The target is a DUF2187 domain-containing protein from Bacillus.

Target sequence: MERTISTIKQGDYVQFPHRKDSSLKLTGYVVNILTNTIVVDISEMILSGKYKDIDTRQVVKHGRYKKVRVRKNKAS

Starting nanobody, numbered sequentially along the chain: EVQLVESGGGLVQPGGSLTLSCAASGFTFSSSAMAWYRQAPGKKRELVAGINSDGYTFYMDSVKGRFTISRDNAKNSVYLQMNSLRAEDTAVYYCATLSILSSGGTVVPVEILWGQGTLVTVSS

Predicted structure:
Amino acid sequence: MERTISTIKQGDYVQFPHRKDSSLKLTGYVVNILTNTIVVDISEMILSGKYKDIDTRQVVKHGRYKKVRVRKNKAS
Amino acid sequence: EVQLVESGGGLVQPGGSLTLSCAASGFTFSSSAMAWYRQAPGKKRELVAGINSDGYTFYMDSVKGRFTISRDNAKNSVYLQMNSLRAEDTAVYYCATLSILSSGGTVVPVEILWGQGTLVTVSS
């Protein structure tokens, strides 16, 4: 009953806590949706935040992430 | 106002080379992460390569060893050297700047700004 996937789709951006430090939030976009988890690509965050030695693909259980809005604007 | 202007796209044969350039203005370039995205017809825009302010680089697997990203902070420019080009590299290439997350903290919202793009066509 705790699995919730009704509103998530590929390309959505999500935020979820780091497994070892819940005060650190990771952000990325959904690349795959599985029965119990999603796969999230965080390469953009790694570039922006200067994080090293973190896998660019993260597996996150349903219920452990929140959908977030991303501002994607054309520069002028 | 942020401006990102790509150039250097064109028509090349498979196995050929191109250098893309991106002139940036309107923000503190030297402290910003920069990236190249591409979008082929009918496909999602995808991250190709990135470079942060410390010079750390990222490449998607299919371009590793063929593409090199670099930056010149004195010229507010980022470059993508593309070698050994293949038909599947055909796309519009976009220069982008990324603004995500303060130190040790939460990132909401994520901001990605792109230029107008430059077309690269790899065809025999």
């Amino acid at each position: 009953m705790e699995r919730t996937i009704s509103t998530i789709k590929q390309g959505d951006y999500v935020q979820f806590p780091h497994r070892k430090d819940s005060s650190l939030k990771l952000t990325g976009y959904v690349v795959n949706i599985l029965t119990n988890t999603i796969v999230v690509d965080i390469s953009e965050m790694i570039l922006s935040g200067k994080y090293k030695d973190i896998d660019t693909r993260q597996v996150v259980k349903h219920g452990r992430y929140k959908k977030v809005r991303v501002r994607k604007n054309k520069a002028s | 106002e942020v401006q990102l202007v790509e150039s250097g796209g064109g028509l090349v044969q498979p196995g050929g080379s191109l250098t893309l350039s991106c002139a940036a203005s309107g923000f503190t370039f030297s402290s910003s992460a920069m990236a190249w995205y591409r979008q082929a017809p009918g496909k999602k825009r995808e991250l190709v390569a990135g470079i942060n302010s410390d010079g750390y680089t990222f490449y998607m697997d299919s371009v590793k060893g063929r593409f090199t990203i670099s930056r010149d902070n004195a010229k507010n420019s980022v470059y993508l050297q593309m070698n050994s080009l293949r038909a599947e590299d055909t796309a519009v290439y976009y220069c982008a700047t990324l603004s995500i997350l303060s130190s040790g903290g939460t990132v909401v919202p994520v901001e990605i700004l792109w230029g107008q793009g430059t077309l690269v066509t790899v065809s025999s």

All structures and outcomes are computed rather than measured, with each effect judged from a predicted interface.

Candidate 1, A33I+L113F, scores far above the start and becomes the running best. In CDR1, A33 only grazes target L47 and S48, whereas the larger isoleucine rests against that leucine, a plausible hydrophobic match. CDR3 position 113 contacts target N73 with either side chain. The pose also shifts, adding hydrogen bonds from binder N52 and S102, and neither swap can be credited alone.

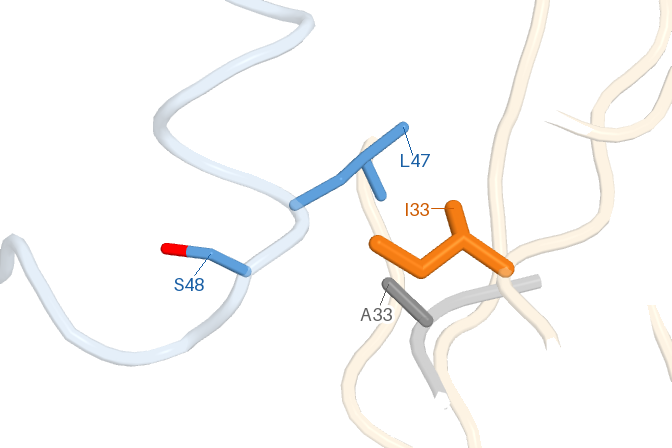
A33I beside target L47 and S48, with the old side chain gray, the new one orange and target residues blue. Throughout, dashed lines are the polar contacts of just the one model drawn; a bond that most other predictions lack is treated as absent in the text.

Candidate 2, F58T+I100N, brings a predicted loss. CDR2 residue F58 spans target S43, L47 and T56, but the smaller threonine reaches only the leucine. In CDR3, I100 brushes target E44 and S48, and asparagine only the latter. Either reduction in nonpolar surface could be responsible.

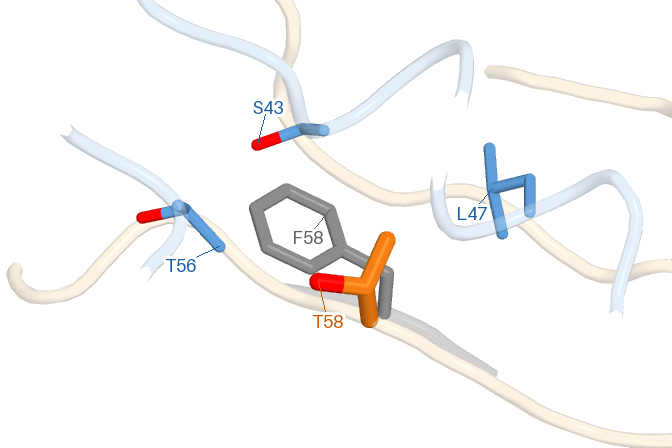
F58T with target S43, L47 and T56.

With candidate 3, P109A, predicted affinity falls. This CDR3 proline lies against target Y13 and T27, while alanine merely skims target V68 and R69. Binder G105 and V107 also lose target Y51, suggesting that the proline helps position the surrounding loop.

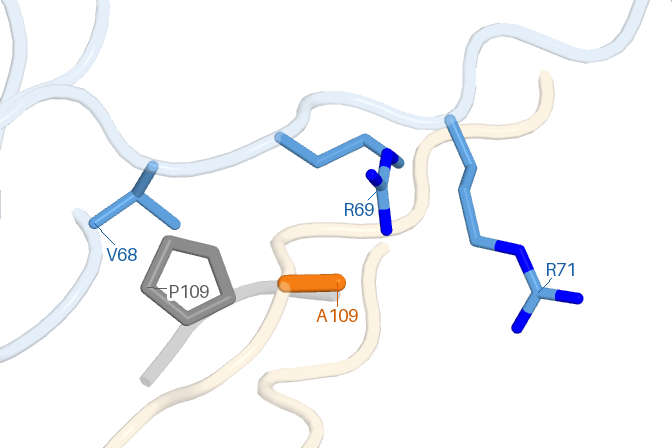
P109A with target V68, R69 and R71, the old binder overlaid on the new pose.

Candidate 4, P109S, scores below the running best. Serine likewise trades target Y13 and T27 for glancing contact with target V68 and R69, and the loop again releases target Y51. A small polar side chain appears to be no substitute for the ring.

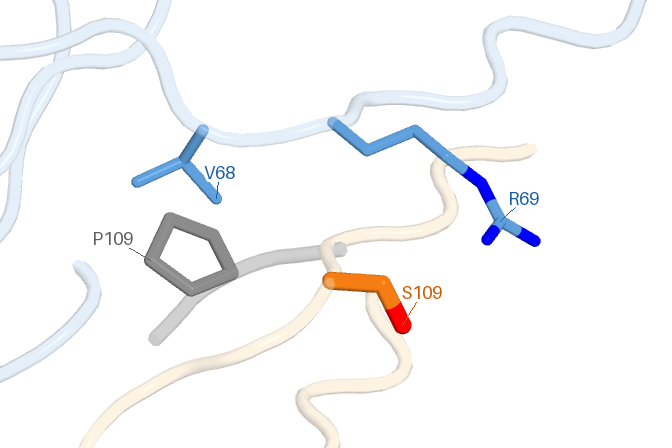
P109S with target V68 and R69, the old binder overlaid on the new pose.

Candidate 5, L98G+V107L, produces a large predicted loss. In the running best's CDR3, L98 meets target E44, and V107 nestles among target M45, S48, K50 and Y51. Glycine removes a side chain and leucine may crowd a snug site, but the variant cannot be placed reliably, so both explanations are tentative.

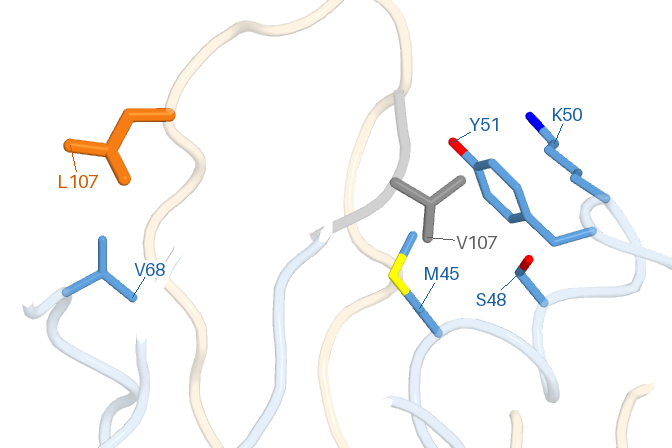
V107L with target M45, S48, K50 and Y51, the variant overlaid on the earlier pose.

For candidate 6, L98R+T106V, predicted affinity falls sharply. Binder L98 contacts target E44, while T106, also in CDR3, only brushes target S23, K25 and Y51. Arginine might seem a natural partner for the glutamate, yet no dependable complex emerges. Suspicion falls on replacing L98, as in the preceding candidate, although neither isolates it.

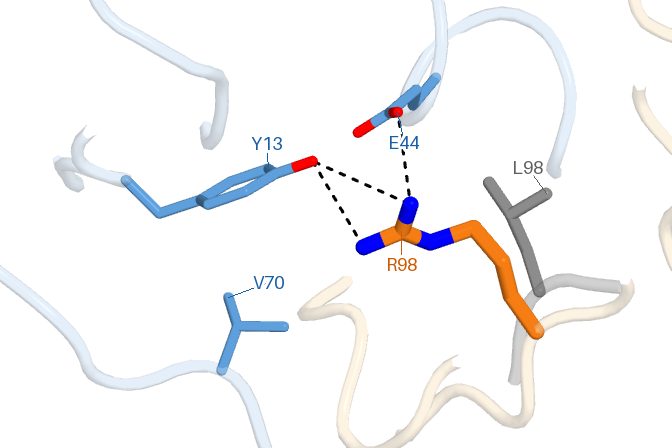
L98R with target Y13, E44 and V70.

Candidate 7, F58H, yields a predicted gain and is carried forward. Histidine keeps phenylalanine's contacts with target S43 and L47, and reaches target I46 in place of T56. A flat ring with polar atoms may suit this mixture of hydroxyl and aliphatic groups.

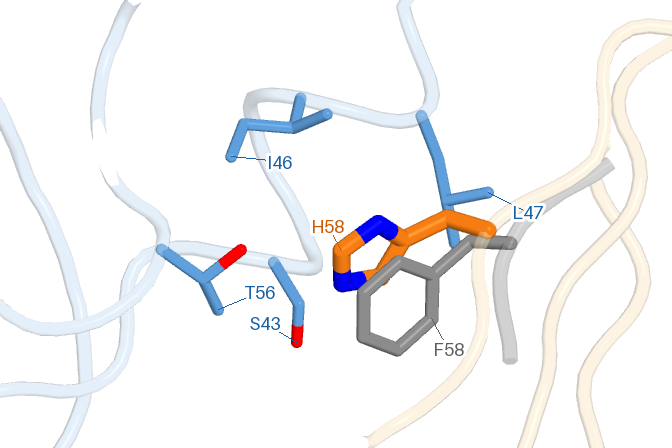
F58H with target S43, I46, L47 and T56.

Candidate 8, G50R+H58F, scores far below the running best. CDR2 residue G50 sits just within reach of target L47, and H58 covers target S43, I46 and L47. The variant has no trustworthy pose. Since F58 supported one earlier, the likelier cause is a bulky, charged arginine forced against the target leucine.

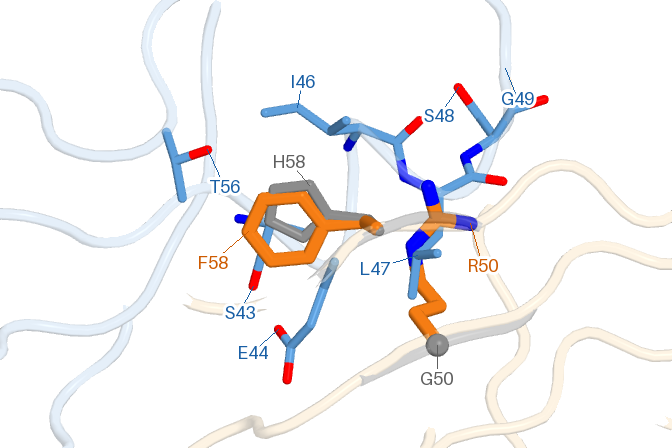
G50R+H58F with target S43, I46, L47 and T56, the variant overlaid on the earlier pose.

Candidate 9, I112R+F113L, incurs a large predicted loss. In CDR3, I112 leans on target V70 and pairs its backbone with target R71 and N73, while F113 contacts that asparagine. The variant's placement is uncertain. Because the start tolerates L113, arginine is the stronger suspect, putting positive charge beside an already basic target strand.

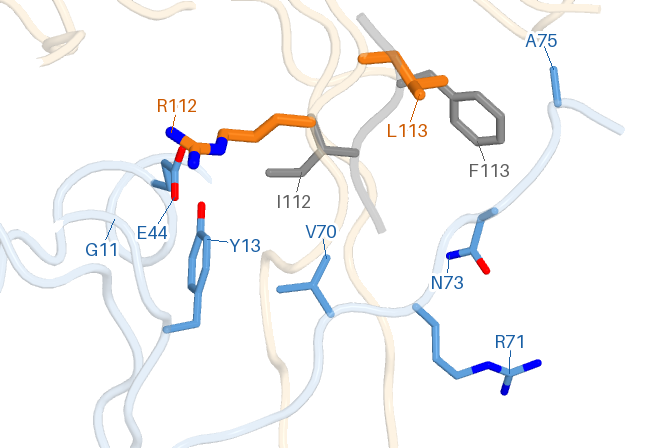
I112R+F113L with target V70, R71 and N73.

With candidate 10, P109S+F113L, predicted affinity falls steeply. Serine gives up target Y13 and T27 without finding a consistent partner, and binder V107 loses target S48 and Y51. The drop exceeds that of P109S alone on an earlier background, hinting that F113 helps, though leucine still contacts target N73.

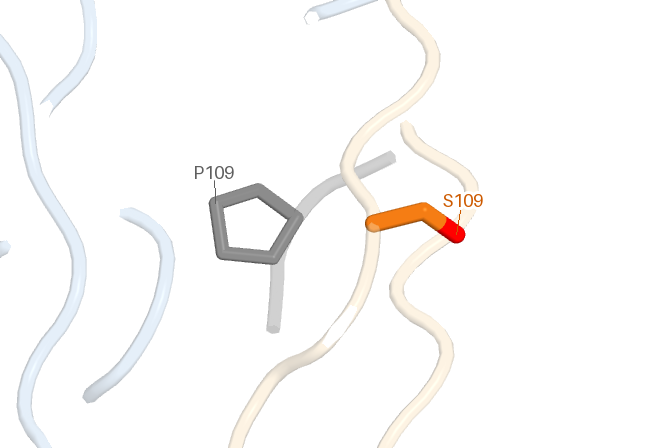
P109S, with the old binder overlaid on the new pose and no target residue near enough to draw.

Candidate 11, L98T, scores far below the running best. Leucine rests against target E44, whereas the shorter threonine makes no lasting target contact, and binder V107 loses target M45. This single swap shows that L98 matters, probably through its reach and nonpolar bulk.

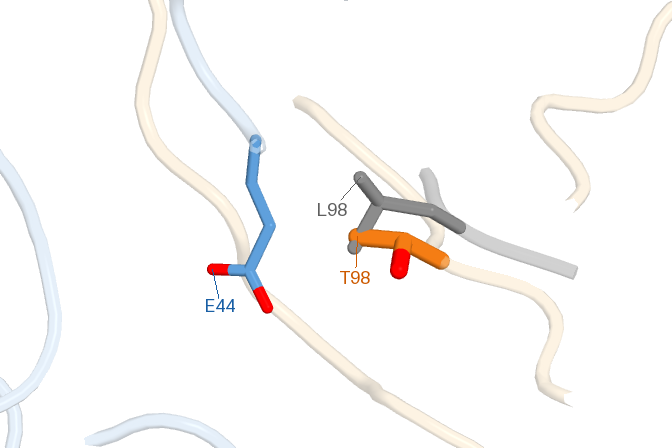
L98T with target E44.

For candidate 12, I100L, predicted affinity rises, and the swap joins the running best. Isoleucine only grazes target E44 and S48, while leucine settles against the serine. Branching farther from the backbone may improve the fit, although neighboring loop contacts are both gained and lost.

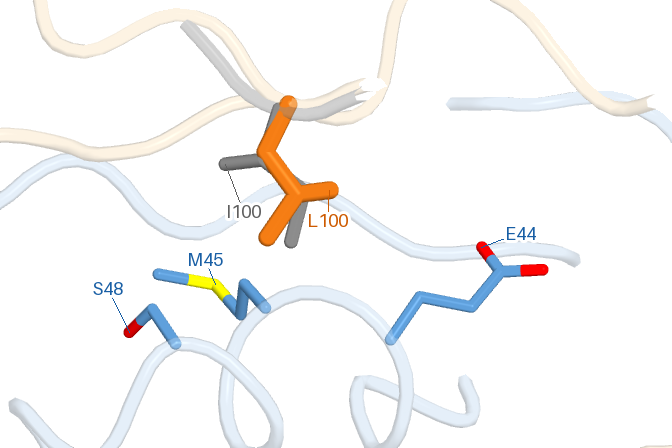
I100L with target E44, M45 and S48.

Candidate 13, T106V, scores about level with the running best and is not kept. Threonine skims target L24, K25 and Y51, and the similarly shaped valine makes firmer contact with the lysine. The hydroxyl seems dispensable, and the closer contact brings no evident advantage.

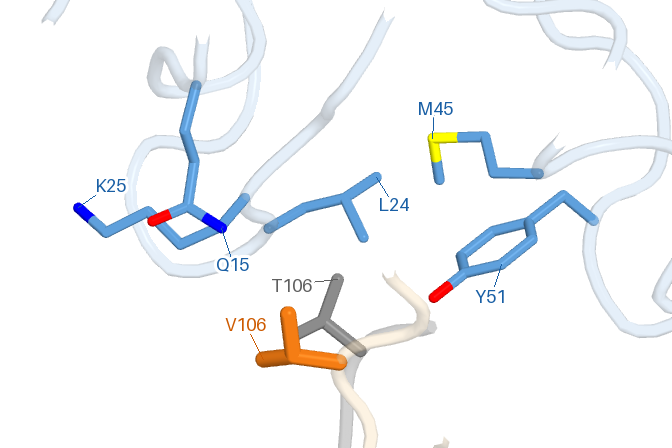
T106V with target L24, K25 and Y51.

Candidate 14, G50F, causes a large predicted loss. Glycine lightly touches target L47, but with phenylalanine no credible complex is modelled. As both a charged and a hydrophobic replacement accompany large losses, lack of room is the likely explanation.

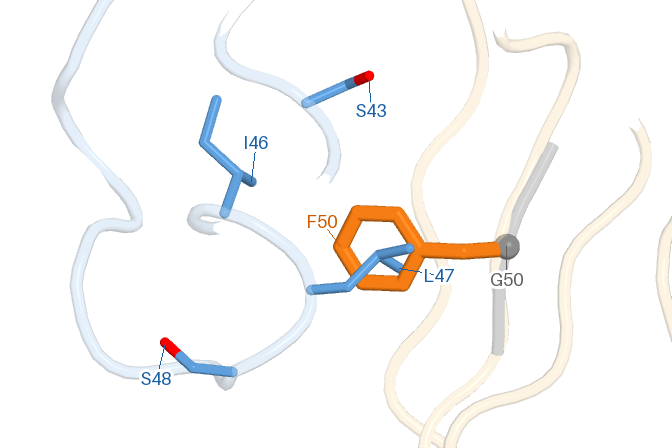
G50F with target S43, I46, L47 and S48, the variant overlaid on the earlier pose.

With candidate 15, P109K, predicted affinity falls sharply. Proline's contacts with target Y13 and T27 give way to a lysine close to target R71, so charge repulsion probably compounds the lost packing. Binder Y56 also loses target L47 and G49.

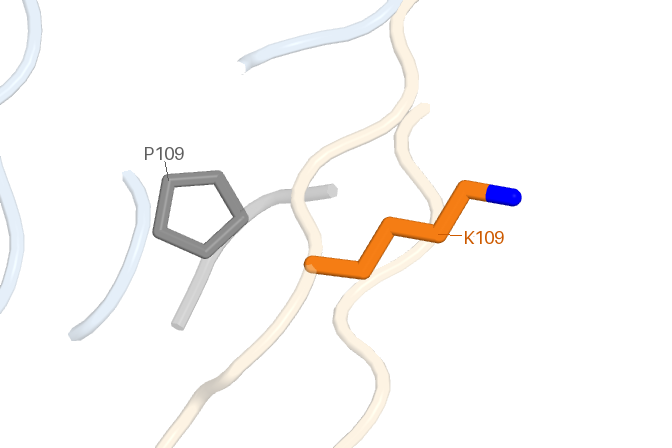
P109K, with the old binder overlaid on the new pose and no target residue drawn.

Candidate 16, H58T+E111M, scores below the running best. H58 now contacts target S43, I46 and L47 and hydrogen-bonds to target T56, whereas threonine retains only the leucine. In CDR3, methionine still lies along target R71 but forfeits glutamate's salt bridge to it and hydrogen bond to target N73. Either swap could account for the decline.

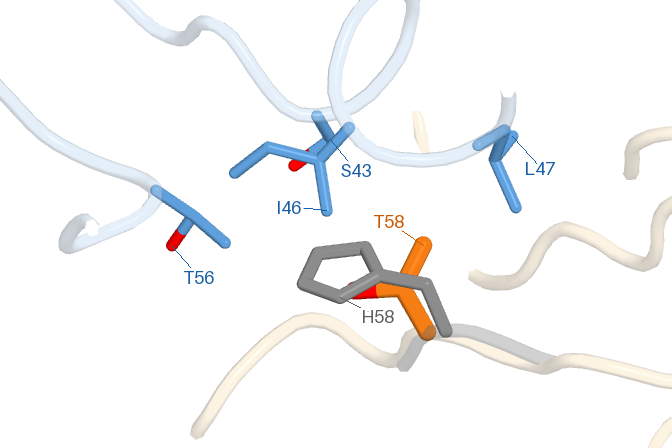
H58T with target S43, I46, L47 and T56.

Candidate 17, P109I+F113L, gives a predicted loss. Isoleucine keeps target Y13 and T27 and adds target E44 and V70, while position 113 stays against target N73. These local contacts do not explain the result. The cost may lie in giving up proline's rigidity or phenylalanine's broad ring, or in binder H58 slipping off target I46 and L47.

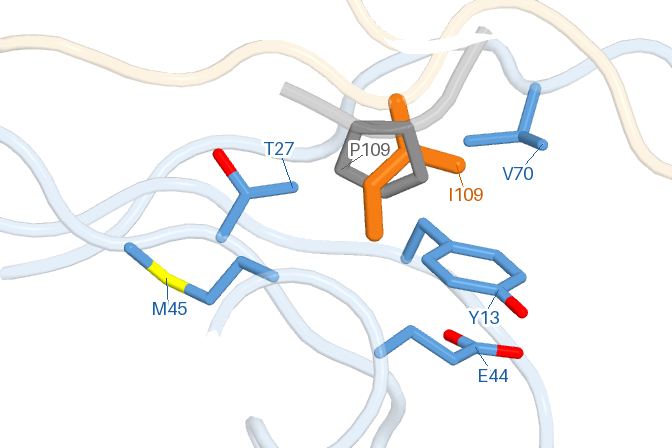
P109I with target Y13, T27, E44 and V70.

The overall best is candidate 12, which carries A33I+F58H+I100L+L113F and scores far above the start, with a confidently predicted interface.

Final sequence: EVQLVESGGGLVQPGGSLTLSCAASGFTFSSSIMAWYRQAPGKKRELVAGINSDGYTHYMDSVKGRFTISRDNAKNSVYLQMNSLRAEDTAVYYCATLSLLSSGGTVVPVEIFWGQGTLVTVSS

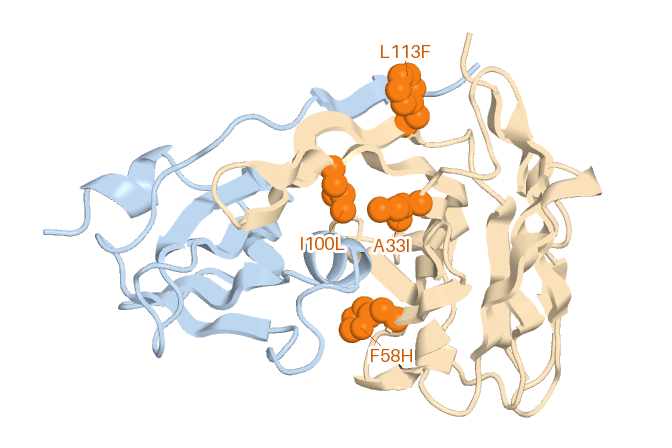
The final complex, with the target pale blue, the binder pale orange and side chains that differ from the start as orange spheres.

The predictions favor a binder that engages both the target's S43 to S48 helix and its C-terminal strand. At the helix, binder I33, Y56 and H58 surround target L47. Position 58 does best with a ring, especially polar histidine, while position 50 is best left as glycine. Leucine is preferred at binder position 98, against target E44, and at 100, against target S48.

Along the target strand and tail, binder V110, I112 and W114 pair backbones with target R71, N73 and A75. The favored design supports this with acidic E111, hydrophobic I112 and aromatic F113, though their separate contributions are untested. Between the two regions, it keeps compact V107 against target Y51 and rigid P109 against target Y13 and T27, while binder position 106 accepts threonine or valine.

In the binder, the predictions argue against bulk at 50, shorter side chains at 98, replacing proline at 109, and positive charge near the basic target strand, at 109 and probably also at 112.